Mutating an antibody against a bacterial thioredoxin-like protein

The target is a bacterial protein with a thioredoxin-like fold, and the sequence used here may be a single domain of it. The antibody's site combines a stretch of strand with neighbouring loops and helices, presenting both hydrophobic and charged side chains.

Target sequence: MSAGVEILIIESVEPCEQCLRAREVARLVAEKYDGVTVRVISVLDEEADRFGVVMTPTVVVNGVIISVRRAPDPERLERLVRQRLGGVGQ

Starting antibody Fv: VH: QVQLVQSGAEVKKPGSSVKVSCKASGGTFIEHIMSWVRQAPGQGLEWMGGILPIAEFINYAQKFQGRVTITADESTSTAYMELSSLRSEDTAVYYCARGTNTEFPLTFPYWGRGTLVTVSS VL: DIQMTQSPSTLSASVGDRVTITCRASEGVYDNLAWYQQKPGKAPKLLIYKADTLESGVPSRFSGSRSGTEFTLTISSLQPDDFATYYCQQSRLGYATFGGGTKVEIK

Residues are numbered sequentially along each chain, rather than by an antibody convention. All structures and binding changes are computed, not measured, and reflect how a model judges each mutant's interface. Each mutant is built on and compared with the baseline, the best design up to that point.

1. Heavy E31S changes a CDR-H1 glutamate that rests against target V64 and forms a salt bridge with target R84. Predicted binding is weaker, so the mutation is dropped. The model cannot place this mutant reliably, leaving its contacts unknown. Serine is short and uncharged, and probably cannot stand in for glutamate opposite the arginine.

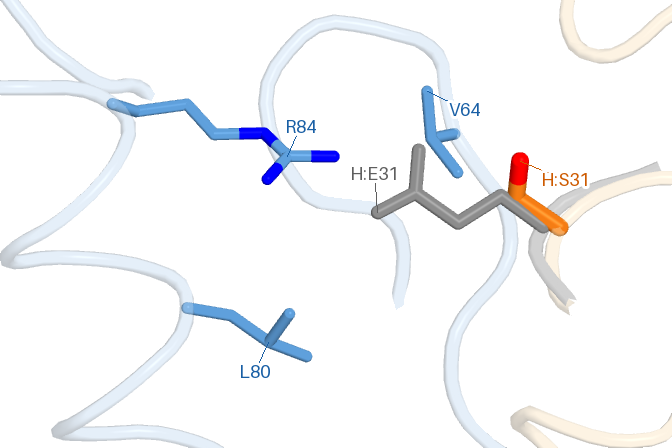
Heavy E31S near target V64, L80 and R84, with the old side chain in gray, the new one in orange and target residues in blue. Each close-up shows one of several predicted models, with close polar atoms joined by dashes; the text goes by what most predictions agree on, which may be fewer bonds.

2. Heavy A55D is combined with light N32D/L93I. Heavy A55, in CDR-H2, sits against target S67, while light N32 grazes target D49 and R50 and light L93 grazes target D49 and G52. The set is expected to reduce affinity greatly and is discarded. No dependable binding geometry emerges. Aspartate may fit poorly in the alanine's place, or the new light-chain acid may repel target D49, but the effects cannot be separated.

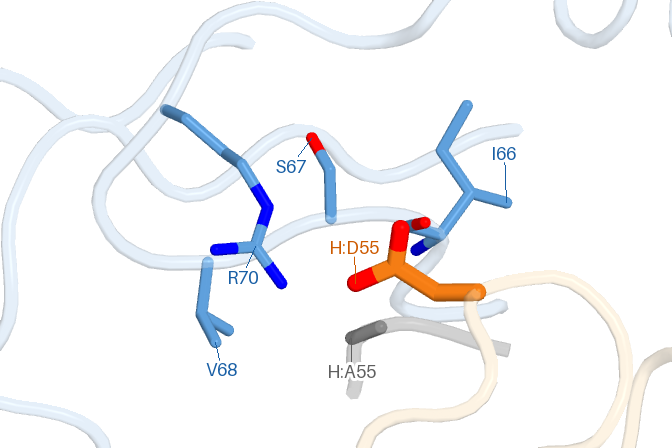
Heavy A55D with target I66, S67, V68 and R70.

3. Heavy A55T/F57S alters the same alanine beside target S67, along with a CDR-H2 phenylalanine that lies on target M55 and V68. Predicted binding is much weaker, and the starting design remains the baseline. The mutant's placement is uncertain. Plausibly, branched threonine crowds the target strand, serine leaves a hydrophobic patch uncovered, or both.

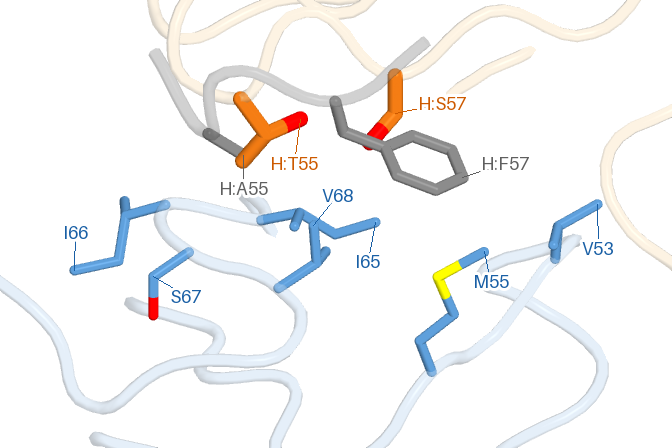
Heavy A55T/F57S with target V53, M55 and I65 through V68.

4. Light S91T adds a methyl group to a CDR-L3 residue that only brushes target G52. Predicted binding is essentially unchanged, and the baseline stays. Threonine makes the same marginal contact, suggesting room for a conservative change here. The salt bridge between heavy E103 and target R50 disappears without an evident cost.

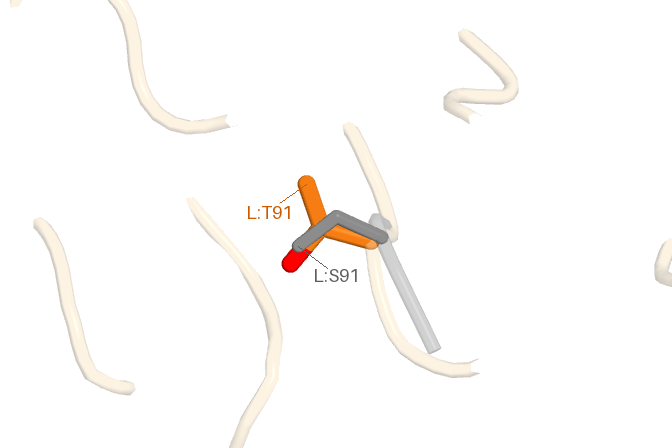
Light S91T, with the earlier antibody overlaid on the mutant's pose.

5. Heavy L52Y/N101L comes with light R92K. Heavy L52 contacts target I65, heavy N101 in CDR-H3 contacts target V64, and light R92 in CDR-L3 forms a salt bridge with target D49. Together they are expected to reduce affinity and are not kept. Both new heavy residues pack against target I65 and hydrogen-bond to its backbone, and light L93 gains a backbone bond to target G52. However, the lysine does not pair with target D49, heavy E31 leaves target V64, and heavy E103 loses target R50. The scattered losses may outweigh the new bonds.

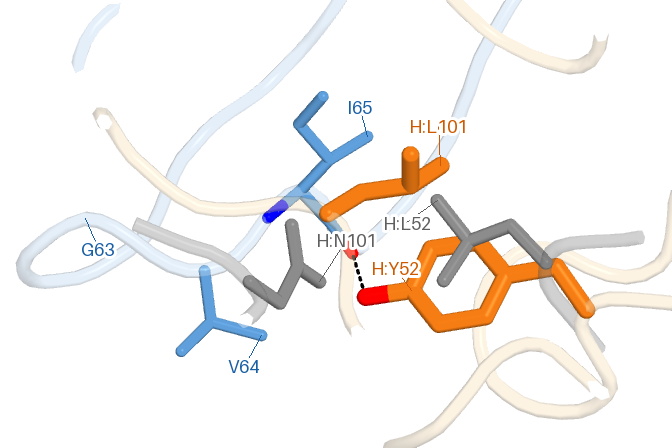
Heavy L52Y/N101L with target G63, V64 and I65.

6. Heavy F57E puts an acid in place of the ring covering target M55 and V68. Predicted binding is weaker, so phenylalanine stays. The glutamate still touches target V68 and gains a salt bridge with target R69, but the M55 contact goes, as does the packing of heavy P105 on target F51. An exposed charge pair seems a poor exchange for an aromatic ring on this hydrophobic patch.

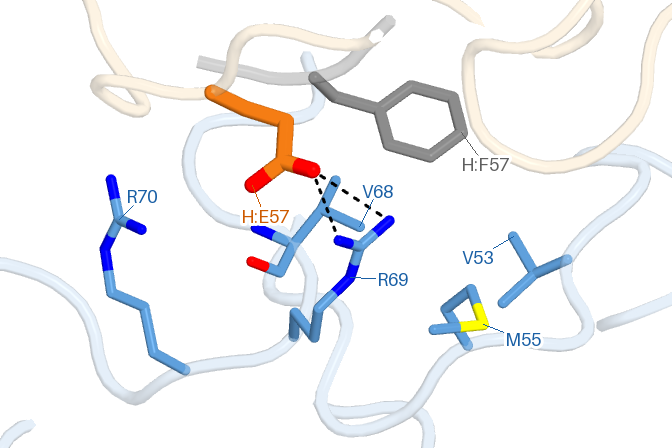
Heavy F57E with target V53, M55, V68, R69 and R70.

7. Heavy F104M joins light Y30L/R92Y. Heavy F104, in CDR-H3, shares a backbone hydrogen bond with target R50. Light Y30, in CDR-L1, lies against target E46 and D49, and light R92 pairs with that same aspartate. Little change in affinity is expected, and the baseline holds. The methionine hardly reaches target R50, the leucine retains only target D49, and the new tyrosine rests on target V54. Light G94 also loses its backbone bond to target G52. New packing may offset the losses, and the salt bridge to target D49 appears dispensable.

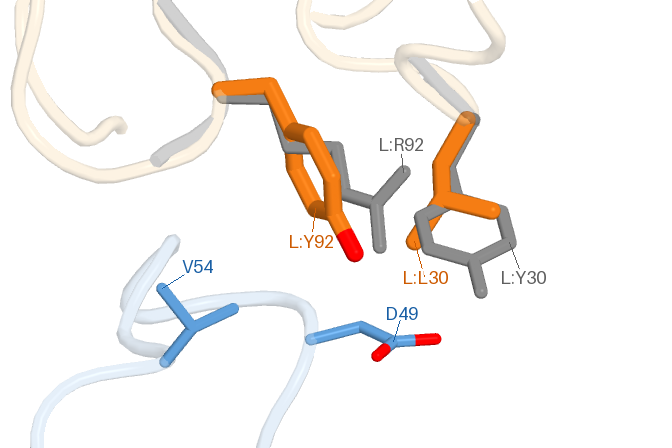
Light Y30L/R92Y with target D49 and V54, the earlier antibody overlaid on the mutant's pose.

8. Heavy T100F/F104Y is paired with light R92Y. Heavy T100 has no consistent target contact, heavy F104 bonds to the backbone of target R50, and light R92 pairs with target D49. Predicted binding is stronger, and all three mutations enter the baseline. Heavy Y104 keeps the backbone bond and also packs against target R50, while light Y92 covers target G52 and V54. Heavy E56 gains a salt bridge with target R76, and light L93 a backbone bond with target G52. The tyrosines may fill out the interface, and heavy F100, still without a steady contact, could shape its loop. No single mutation can be credited.

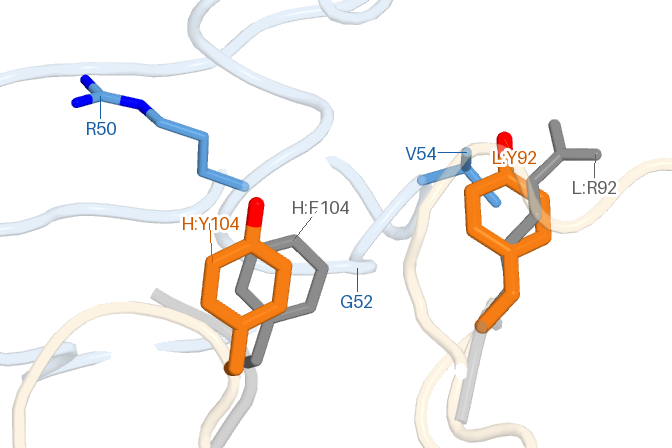
Heavy F104Y and light R92Y with target R50, G52 and V54, the earlier antibody overlaid on the mutant's pose.

9. Heavy E31Y accompanies light S91D/Y92D. Heavy E31 contacts target V64 and R84, light S91 skims target G52, and light Y92 covers target G52 and V54. A large drop in affinity is expected, and none is retained. The modelled complex is too uncertain to read. Losing the acid opposite target R84 may hurt, as it seems to with serine, and so may adding aspartates near target D49.

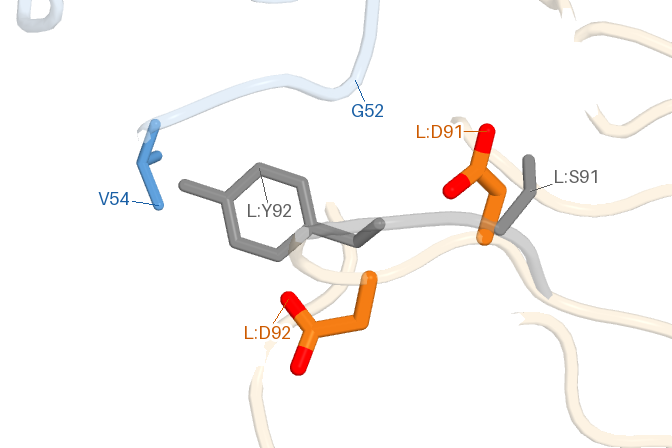
Light S91D/Y92D with target G52 and V54, the mutant overlaid on the earlier design's pose.

10. Heavy N101F/E103D changes two CDR-H3 residues. In the current baseline, the asparagine lightly touches target G63 and V64, and the glutamate packs and forms a salt bridge with target R50. Predicted binding is far weaker, and the pair is set aside. The phenylalanine settles on target V64, and the shorter aspartate keeps both interactions with target R50. These contacts do not explain the decline.

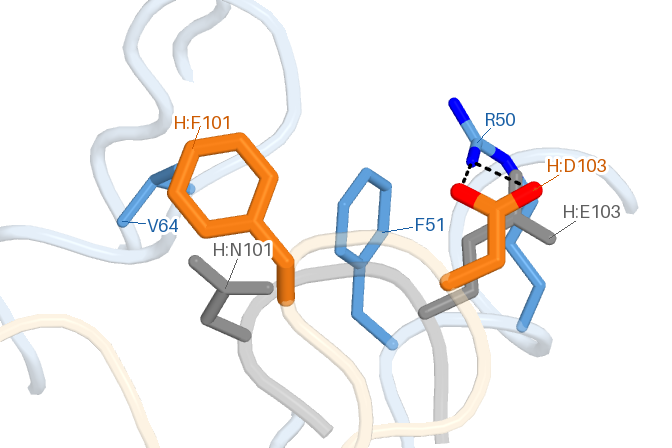
Heavy N101F/E103D with target R50, F51 and V64.

11. Heavy N101F alone replaces the asparagine at the edge of target G63 and V64. It is expected to reduce affinity, so asparagine stays. The ring again meets target V64, and heavy T102 now touches target G63. Added contact brings no benefit, perhaps because a bulky hydrophobic residue strains the loop. The penalty is smaller than in the previous mutant, implying that heavy E103D adds a cost there despite preserving the charge.

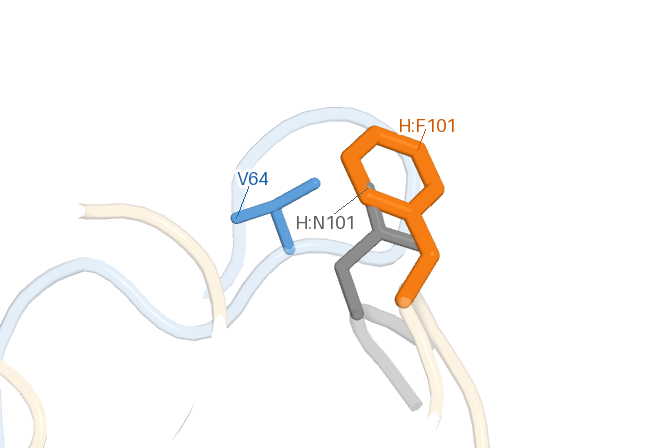
Heavy N101F beside target V64.

12. Heavy I54Y/F57Y is combined with light S91K. Heavy I54, in CDR-H2, nestles against target I66 and L80, with its backbone hydrogen-bonded to target R76. Heavy F57 covers target M55 and V68, and light S91 skims target G52. Predicted binding falls sharply, and the baseline is unchanged. There is no trustworthy pose to inspect. Tyrosine may be too large for the isoleucine's niche, or lysine may disturb CDR-L3.

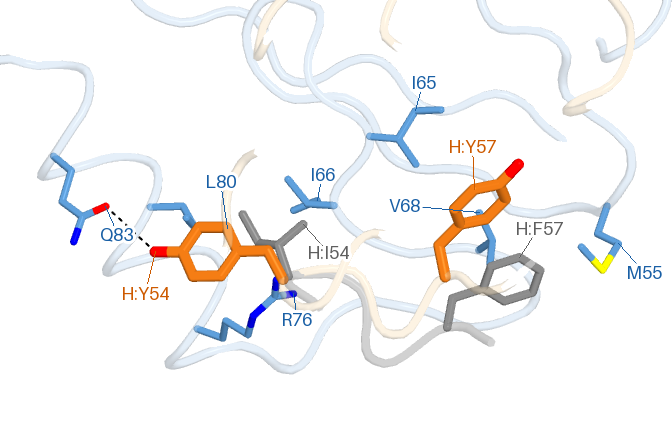
Heavy I54Y/F57Y with target M55, I65, I66, V68, R76, L80 and Q83.

13. Light Y30S shrinks the CDR-L1 residue that now leans on target D49. This is expected to enhance affinity, and the mutant becomes the baseline. Serine keeps the contact and adds a hydrogen bond to the aspartate. Light Y92 also hydrogen-bonds to target D49, giving up target V54. A short hydroxyl-bearing side chain probably suits the carboxylate better than a bulky ring does.

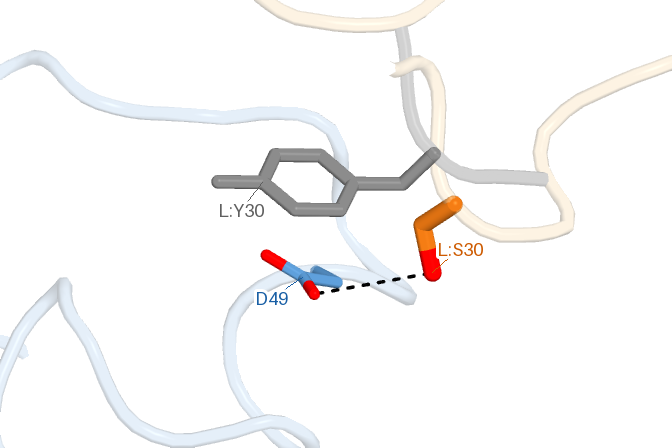
Light Y30S beside target D49.

14. Heavy F57Y is paired with light L93N. The phenylalanine lies on target M55 and V68, while the leucine packs on target V54 and shares a backbone bond with target G52. Predicted binding is stronger, and both mutations are carried forward. The tyrosine keeps only target V68, the asparagine merely brushes target G52 and V54, and light Y92 loses its hydrogen bond to target D49. These contacts leave the gain unexplained. Still, tyrosine is evidently acceptable at heavy 57, which points to its companion mutations as the likelier problem in mutant 12.

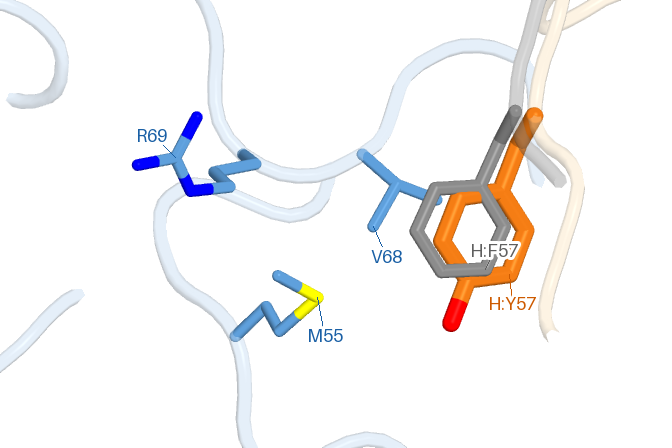
Heavy F57Y with target M55, V68 and R69.

15. Heavy A55N enlarges the alanine that now sits against target I66 and S67, its backbone hydrogen-bonded to target R70. The mutation is expected to reduce affinity greatly and is not adopted. Asparagine keeps that bond and adds hydrogen bonds to target S67 and the backbone of target V68. Heavy Y57, E74 and N101 gain contacts with target R69, R76 and I65, respectively. But heavy L52 leaves target I65, heavy E56 loses its salt bridge with target R70, and light S30 loses its hydrogen bond to target D49. A larger residue probably shifts the whole antibody, which would also fit the mutants carrying aspartate or threonine here.

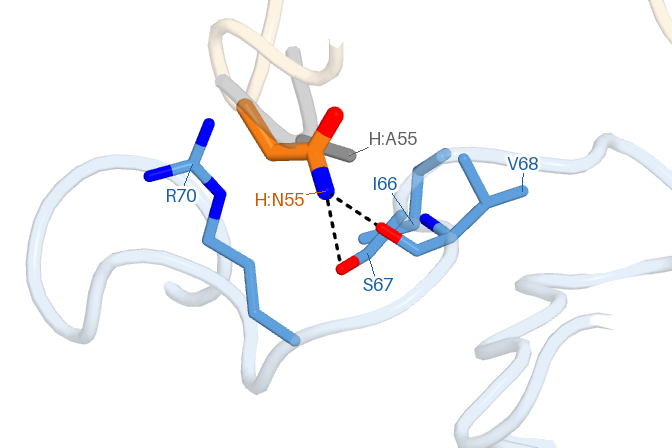
Heavy A55N with target I66, S67, V68 and R70, the earlier antibody overlaid on the mutant's pose.

The best design overall is mutant 14, carrying heavy F57Y/T100F/F104Y and light Y30S/R92Y/L93N. Its predicted binding is much stronger than that of the starting antibody, and its interface is modelled with confidence.

Final antibody Fv: VH: QVQLVQSGAEVKKPGSSVKVSCKASGGTFIEHIMSWVRQAPGQGLEWMGGILPIAEYINYAQKFQGRVTITADESTSTAYMELSSLRSEDTAVYYCARGFNTEYPLTFPYWGRGTLVTVSS VL: DIQMTQSPSTLSASVGDRVTITCRASEGVSDNLAWYQQKPGKAPKLLIYKADTLESGVPSRFSGSRSGTEFTLTISSLQPDDFATYYCQQSYNGYATFGGGTKVEIK

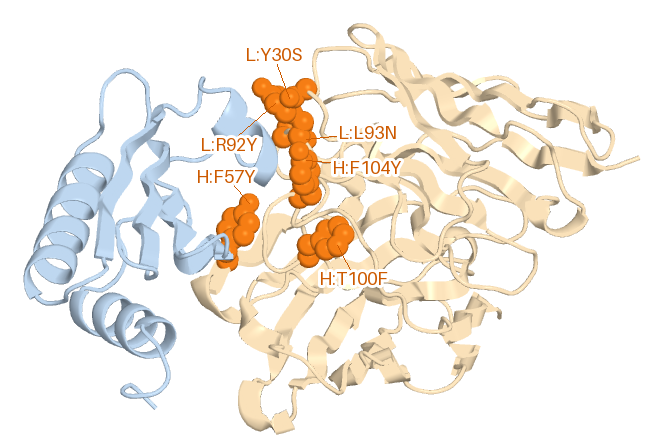
The final complex, with the target in pale blue, the antibody in pale orange and side chains that differ from the start as orange spheres.

Along the target strand from V64 to V68, the predictions favor a close, largely hydrophobic fit. Heavy L52 and I54 provide aliphatic packing, heavy 55 does best as a tiny alanine, and heavy 57 suits an aromatic ring over target V68. Glutamates flank this patch, with heavy E31 facing target R84 and heavy E56 facing target R70.

Around target D49 to G52, the predictions favor glutamate at heavy 103 for target R50, with heavy Y104 and P105 packing on target R50 and F51. Target D49 is well served by neutral partners: a small hydrogen-bond donor at light 30, asparagine at light 32 and tyrosine at light 92. Light G94 holds target G52 through a backbone bond.

The predictions disfavor enlarging heavy 55, removing the ring at heavy 57 or the acid at heavy 31, and adding hydrophobic bulk at heavy 101. Shortening heavy E103 and placing acids near target D49 also look unfavorable, though both appear only in combinations. An extra hydrogen bond or salt bridge seems worthwhile only when the rest of the interface stays well seated.